Mutations in a minibinder against a Rieske domain-containing protein

The target was a Rieske domain-containing protein from Bacilli.

Target sequence: MTKIFATKKSKLIPRVGRLITVDGKNIAIFQTTSGSIHALADYCPLTEAPILEGIVSGDFLYEPMREYKISLVTGEIQEPDEGQVTVYPVELSGEDIYLEV

Starting binder sequence: GMSRPELLAYVERKLKILVAAYMAGVAELEKAGKATQEAKDMVFRKLMWPLAREVMGEVPTQAEKGDLLQHMIARFDELYAAAQ

In silico complex, binder last:
């Protein structure tokens, strides 16, 4: 596990993702309207496509192709569907957002 | 395909229509006593997805698609706030 600087909090807009690339991995960072910050792999196993363009509602992301409902907290695709999107731990230090990848 | 200025102007025009439709949808939910945040978010998604799907084909890279969506959401919020 390596902690890396990802982005500044000021670069995030609630409900929409921001893409970063670390070691060839595309990671989408989302901020909820409550202010929580979540980092997920930019890949949904059910669609085999990015999730970056998804829209956040509460603690969930609705991905852009099929509107699969993905927990931002756990990465689990919600029932009745099944699947997992990788979640990366996030640390906020002042305005700096760090990921453990 | 559209030039970037043409795309952004198109998006702006469509977002103004979406804001009005969103306000109308929320008003209907309020009239019915069903205006939870989840219901409002559903109205938002139903309106935004068709536009997002239409315009994402105009930009080639994942990074540009993300930037365009960020613009659309931010601009929607600004227009909505101004209409209050």
């Amino acid at each position: 596990m390596t902690k890396i600087f990802a982005t500044k909090k000021s670069k995030l807009i609630p409900r929409v993702g921001r893409l970063i690339t670390v070691d060839g991995k595309n990671i989408a960072i989302f901020q909820t309207t409550s202010g929580s910050i979540h980092a997920l792999a930019d890949y949904c196993p059910l669609t085999e496509a990015p999730i970056l363009e998804g829209i956040v509602s509460g603690d969930f992301l609705y991905e852009p192709m099929r509107e699969y409902k993905i927990s931002l907290v756990t990465g689990e695709i919600q029932e009745p569907d099944e699947g997992q999107v990788t979640v990366y731990p996030v640390e906020l230090s002042g305005e700096d957002i760090y990921l453990e990848v | 395909g559209m030039s970037r200025p043409e795309l952004l102007a198109y998006v702006e025009r469509k977002l103004k229509i979406l804001v009005a439709a969103y306000m109308a949808g929320v008003a209907e939910l309020e009239k019915a006593g069903k205006a939870t945040q989840e219901a409002k978010d559903m109205v938002f998604r139903k309106l935004m997805w068709p536009l997002a799907r239409e315009v994402m084909g105009e930009v080639p890279t994942q990074a540009e698609k993300g930037d365009l969506l960020q613009h659309m959401i931010a601009r929607f919020d600004e227009l909505y706030a101004a209409a209050q």

All structures and effects reported here were computed with a structural model, and although plausible, none was verified by measurement.

Design 1 introduced L69A/I73Q into helix 3 of the starting binder, which had no reliable placement on the target and therefore no assignable contacts. The double mutant was inferior by the score, and its placement was also uncertain. Both mutations removed hydrophobic surface, which may have been unfavorable, but their effects could not be separated.

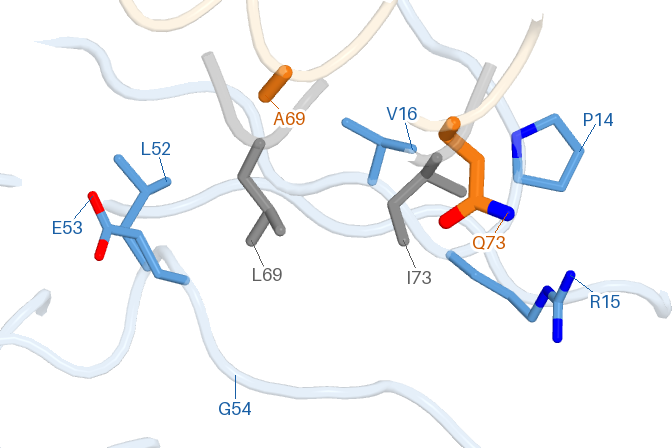
Binder mutations L69A/I73Q near target P14, R15, V16, L52, E53 and G54, with old side chains in gray, new ones in orange and target residues in blue. Dashes in these pictures mark polar contacts in a single prediction; the text goes by what most predictions agree on, which may be fewer bonds.

Design 2 carried K65R, exchanging a helix 3 lysine with no known partner for another basic residue. This was expected to reduce affinity relative to the starting binder. No dependable binding mode emerged, so the cost of this conservative change went unexplained.

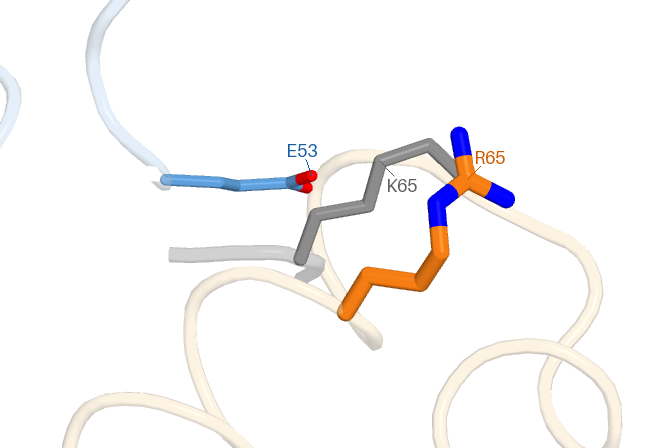
Binder mutation K65R beside target E53.

In design 3, D77M replaced a helix 3 aspartate, its contacts likewise undefined, with methionine. By the score, the result was inferior to the starting binder. A negative charge had given way to a flexible nonpolar side chain, but the complex remained too uncertain to show why that mattered.

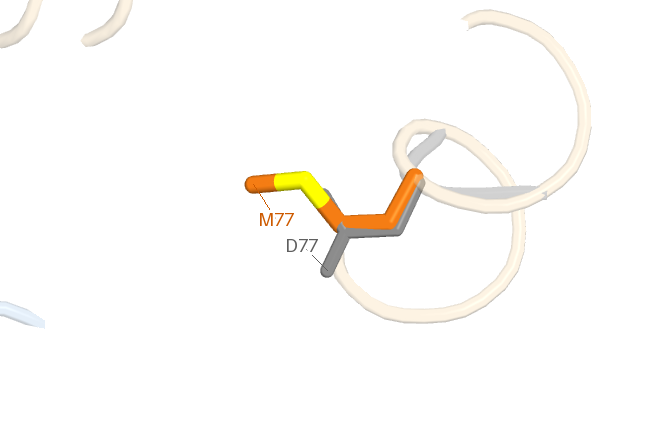
Binder mutation D77M, with the old binder laid onto the new pose and no target residue close enough to be drawn.

Design 4 tested Q62Y at another helix 3 position with no established contacts. Predicted affinity fell below that of the starting binder, and the orientation on the target stayed unresolved. An aromatic ring may have been harder to accommodate than the slimmer glutamine.

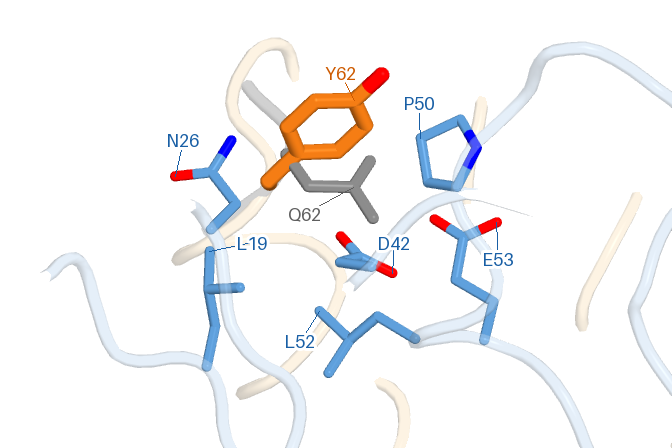
Binder mutation Q62Y among target L19, N26, D42, P50, L52 and E53.

Design 5 altered helix 2 with K46I, putting a branched hydrocarbon in place of a lysine whose partners were unknown. It scored as inferior, leaving the starting binder as the current lead. The variant could not be placed with confidence either, and no contact could be offered as a reason.

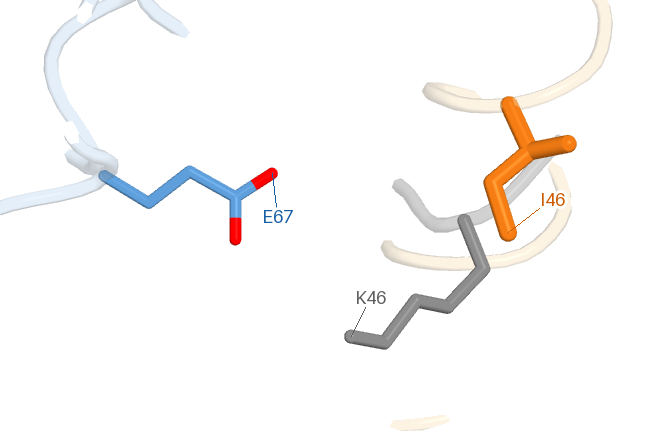
Binder mutation K46I beside target E67.

Design 6 made a similar substitution one residue earlier, R45I, where the arginine also had no assignable contacts. This design was superior by the score and became the current lead. The binder now adopted a well-defined pose, with I45 resting against I55 and Y62, both in strands of the target. A compact nonpolar side chain probably suited this hydrophobic patch better than a long, charged one, which is costly to remove from water.

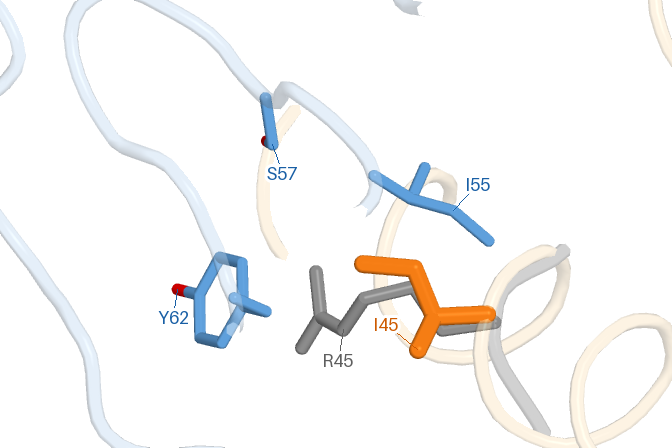
Binder mutation R45I with target I55, S57 and Y62.

Design 7 added D77Y to the R45I background, in which binder D77 formed a salt bridge from helix 3 to R15 in a target loop. The mutation was expected to reduce affinity greatly. With tyrosine at this position, the binder no longer had a reliable pose. Loss of the charge pair was a likely cause, consistent with the earlier result for methionine, which was also uncharged.

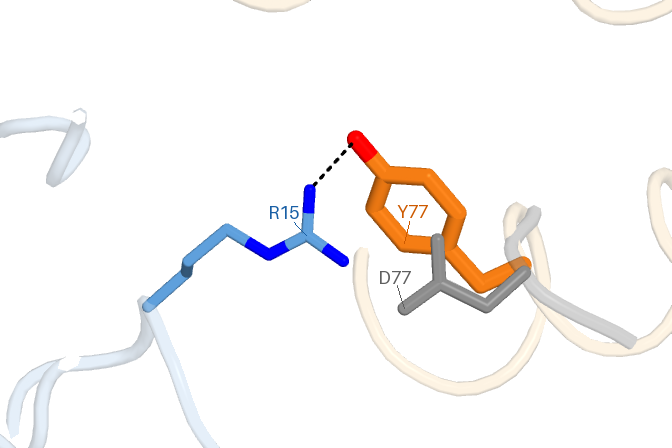
Binder mutation D77Y beside target R15.

In design 8, M42W replaced a helix 2 methionine that lay against target Y62. The variant was far inferior to the current lead by the score, and its position on the target became uncertain. Methionine can bend to follow the face of an aromatic ring, whereas the large, rigid tryptophan may not have fitted the same space.

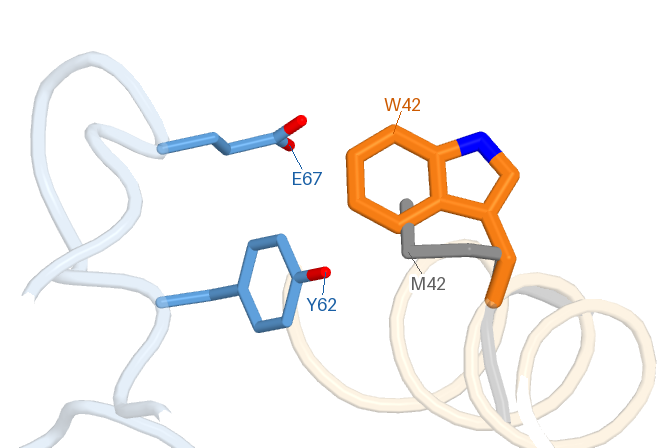
Binder mutation M42W near target Y62 and E67, with the variant laid onto the earlier design's pose.

Design 9, I45A, shortened the binder isoleucine that contacted target I55 and Y62. A large reduction in affinity was predicted, and the defined binding mode disappeared. Alanine was presumably too small to cover the patch. Together with design 6, this suggested that removing the arginine was not enough and that the position needed hydrophobic bulk.

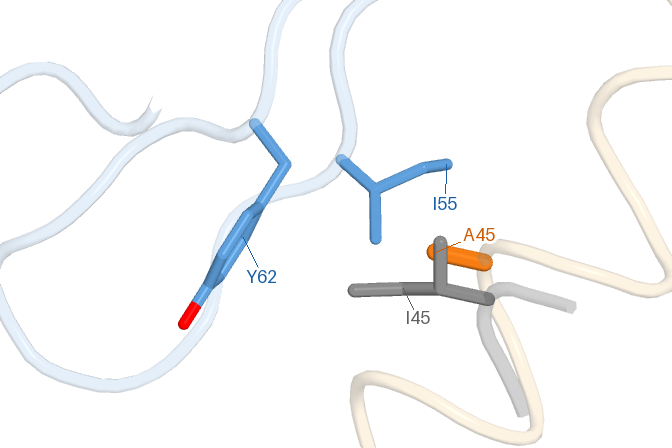
Binder mutation I45A with target I55 and Y62.

Design 10 changed the neighboring helix 2 residue through F44D. In the current lead, the phenylalanine ring was packed against target R15 and I55. The score placed this design as far inferior, and no trustworthy pose remained. Although aspartate could in principle pair with R15, it apparently could not replace a broad nonpolar surface lying across both target side chains.

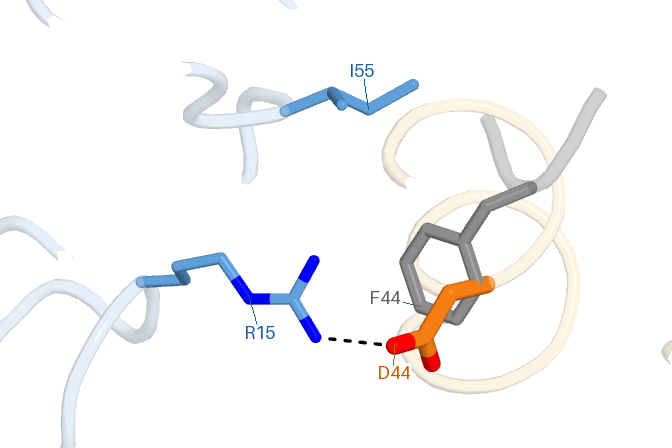
Binder mutation F44D with target R15 and I55.

Design 11 carried W49F in helix 2. The tryptophan touched target G54, I55, Y62, E63 and P64, and donated a hydrogen bond to the backbone of P64. The mutation was expected to enhance affinity greatly, and R45I/W49F became the current lead. Phenylalanine gave up the hydrogen bond but kept the packing partners and also reached target E67. The smaller ring probably seated better, which implied that shape mattered more here than the polar contact.

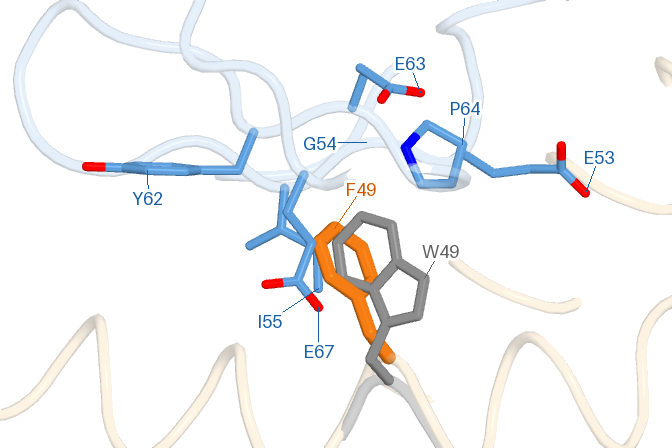
Binder mutation W49F among target E53, G54, I55, Y62, E63, P64 and E67.

Design 12 combined mutations in helices 2 and 3, M42E/Y80L. Binder M42 leaned on target Y62, while binder Y80 had no persistent contact with the target. The pair was far inferior to the current lead by the score. Neither new residue engaged the target steadily, and binder F49 lost its contact with target E63. Replacing the nonpolar partner of Y62 with a charged group was a plausible cause, although a contribution from Y80L could not be excluded.

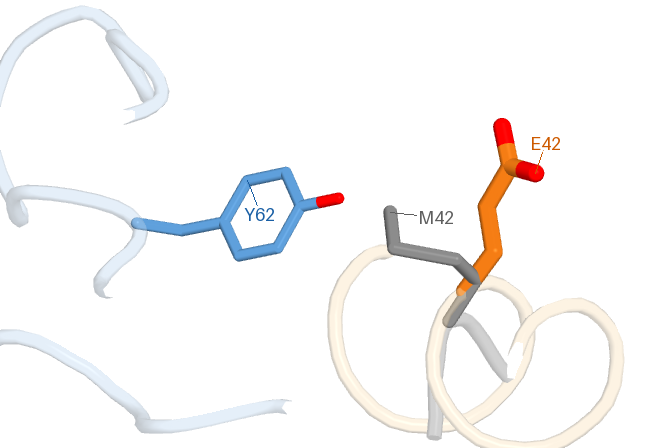
Binder mutation M42E beside target Y62.

In design 13, Y80H changed only that helix 3 tyrosine, which lay outside the contact surface. Expected affinity was essentially unchanged, and the current lead was retained. Histidine made no lasting contact with the target either. This tolerance pointed toward M42E as the main problem in design 12 without proving it, since leucine and histidine could affect the binder differently.

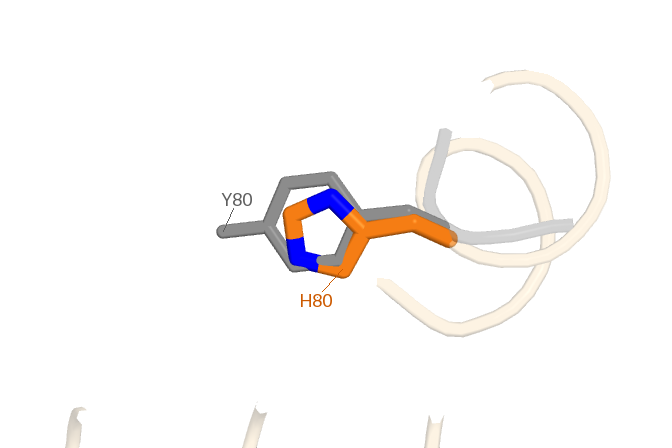
Binder mutation Y80H, with no target residue near enough to be drawn.

Design 14 reversed a charge in helix 2 with E38R, at a glutamate that only grazed target S57 and K69. Predicted affinity was sharply reduced relative to the current lead. The arginine brought a positive charge close to that of target K69, and repulsion was the likely explanation. Even a residue with little direct contact thus appeared sensitive to the charge opposite it.

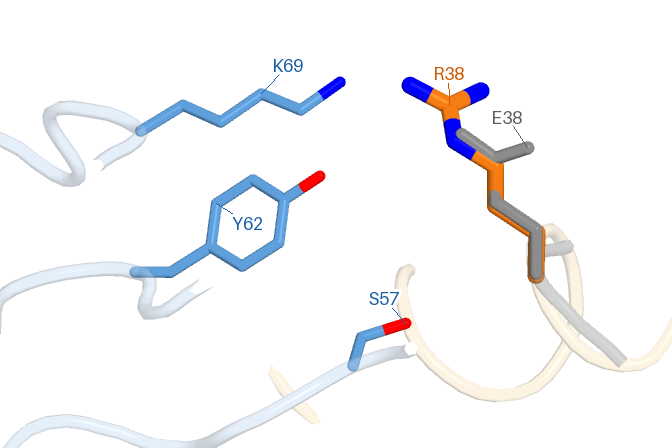
Binder mutation E38R with target S57, Y62 and K69.

Design 15 tested F44R, again replacing the binder ring that covered target R15 and I55. By the score, it was far inferior to the current lead. The new arginine sat near the like charge of target R15. Binder I45 and M48 both lost contact with target I55, and binder Q62 parted from target L19, although binder I73 gained a contact with R15. Repulsion may have shifted the binder, but because aspartate had also fared badly, the common cause was probably loss of the nonpolar ring.

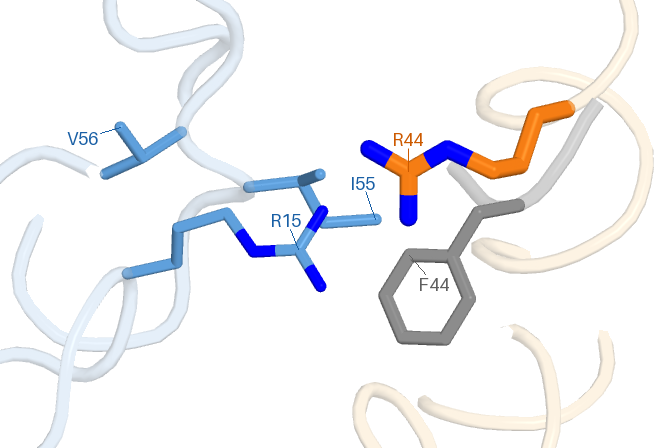
Binder mutation F44R with target R15, I55 and V56.

Design 16 introduced Q62K/K65N into helix 3. Binder Q62 had nestled against target L19, P50 and L52 and formed a hydrogen bond to D42, while binder K65 had lain along target E53. Together the mutations were expected to reduce affinity substantially. The new K62 formed a salt bridge with D42 and kept P50 but no longer met L19 or L52, and N65 scarcely reached E53. Binder F49 also lost contact with target E63. The added salt bridge apparently did not offset the lost packing, though neither mutation could be blamed alone.

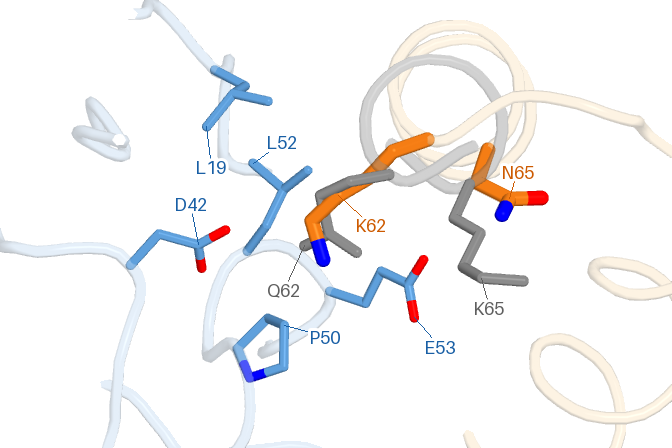
Binder mutations Q62K/K65N among target L19, D42, P50, L52 and E53.

Design 17 carried E38A/M56E, toward opposite ends of helix 2. Both original residues made only marginal contacts, E38 with target S57 and K69, and M56 with target E53. The design was inferior to the current lead by the score. A38 retained just a slight contact with S57, E56 placed a negative charge near target E53, and the salt bridge between binder R53 and target E67 was lost. Poorer charge matching at either mutated site could have accounted for the result.

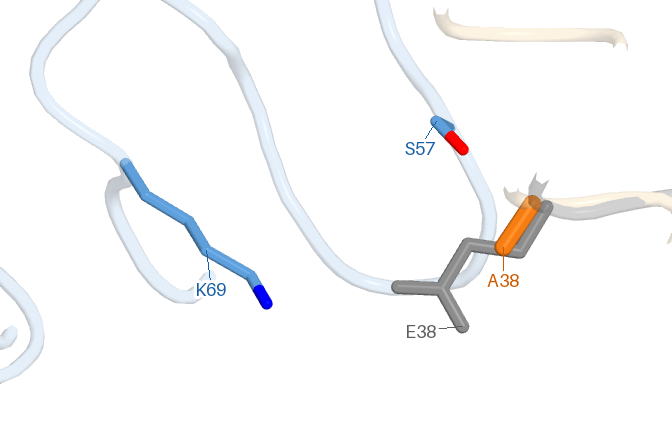
Binder mutation E38A with target S57 and K69.

Design 18 carried M56R/A63Q, in helices 2 and 3. Binder M56 had only brushed target E53, as had binder A63 target L19. The combination was expected to enhance affinity and became the current lead. R56 packed against E53 and formed a salt bridge with it, and Q63 made fuller contact with L19, while binder L69 lost its contact with target V16. Both new side chains seemed to turn marginal contacts into useful ones, one through opposite charge and the other through added reach, but their separate contributions were not resolved.

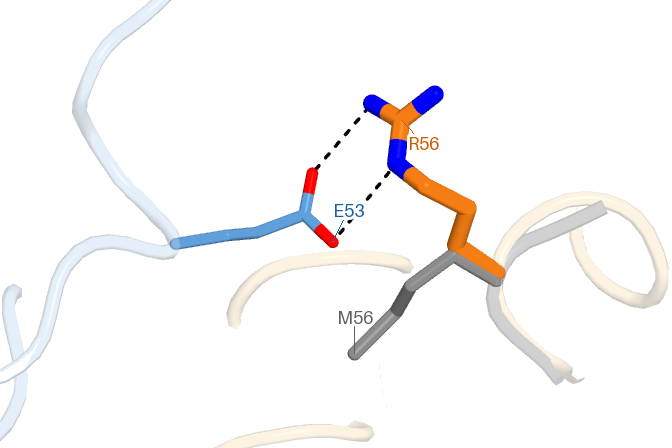
Binder mutation M56R beside target E53.

The best design overall was design 18, which carried R45I/W49F/M56R/A63Q. It was far superior to the starting binder by the score, and its interface was predicted with confidence.

Final binder sequence: GMSRPELLAYVERKLKILVAAYMAGVAELEKAGKATQEAKDMVFIKLMFPLAREVRGEVPTQQEKGDLLQHMIARFDELYAAAQ

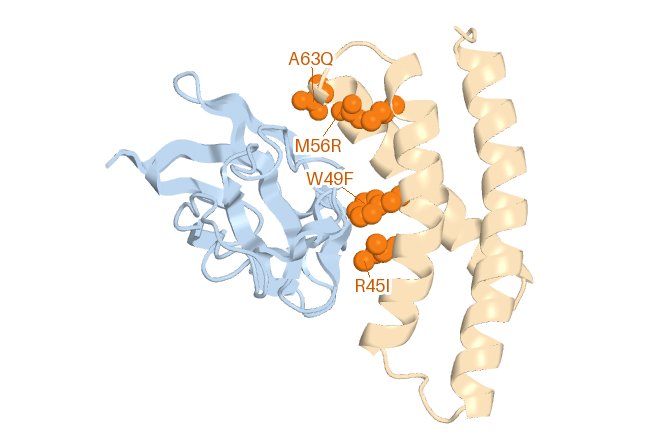
The whole final complex, with the target in pale blue, the binder in pale orange and the side chains that differ from the start as orange spheres.

Taken together, the predictions favored a hydrophobic face on binder helix 2, fitted to the surface around target I55 and Y62. It comprised a flexible methionine at position 42, phenylalanines at 44 and 49 and an isoleucine at 45, with M48 also contacting I55. Size appeared to matter along with hydrophobicity: tryptophan was much less favorable at 42 and 49, as was alanine at 45. Charged residues were disfavored at 44 and 45, and glutamate probably at 42.

Around this core, the predictions favored complementary charges, with binder E38 opposite target K69, K46 opposite target E67, R56 and K65 opposite target E53, and D77 opposite target R15. On helix 3, glutamines at 62 and 63 packed against target L19, and nonpolar L69 and I73 met target E53 and V16, respectively, although the evidence for binder positions 56, 63, 69 and 73 came only from paired mutations. The changes to avoid, by these predictions, were placing a like charge beside target R15, E53 or K69, removing the acid at binder position 77, and giving up close packing for the prospect of a salt bridge.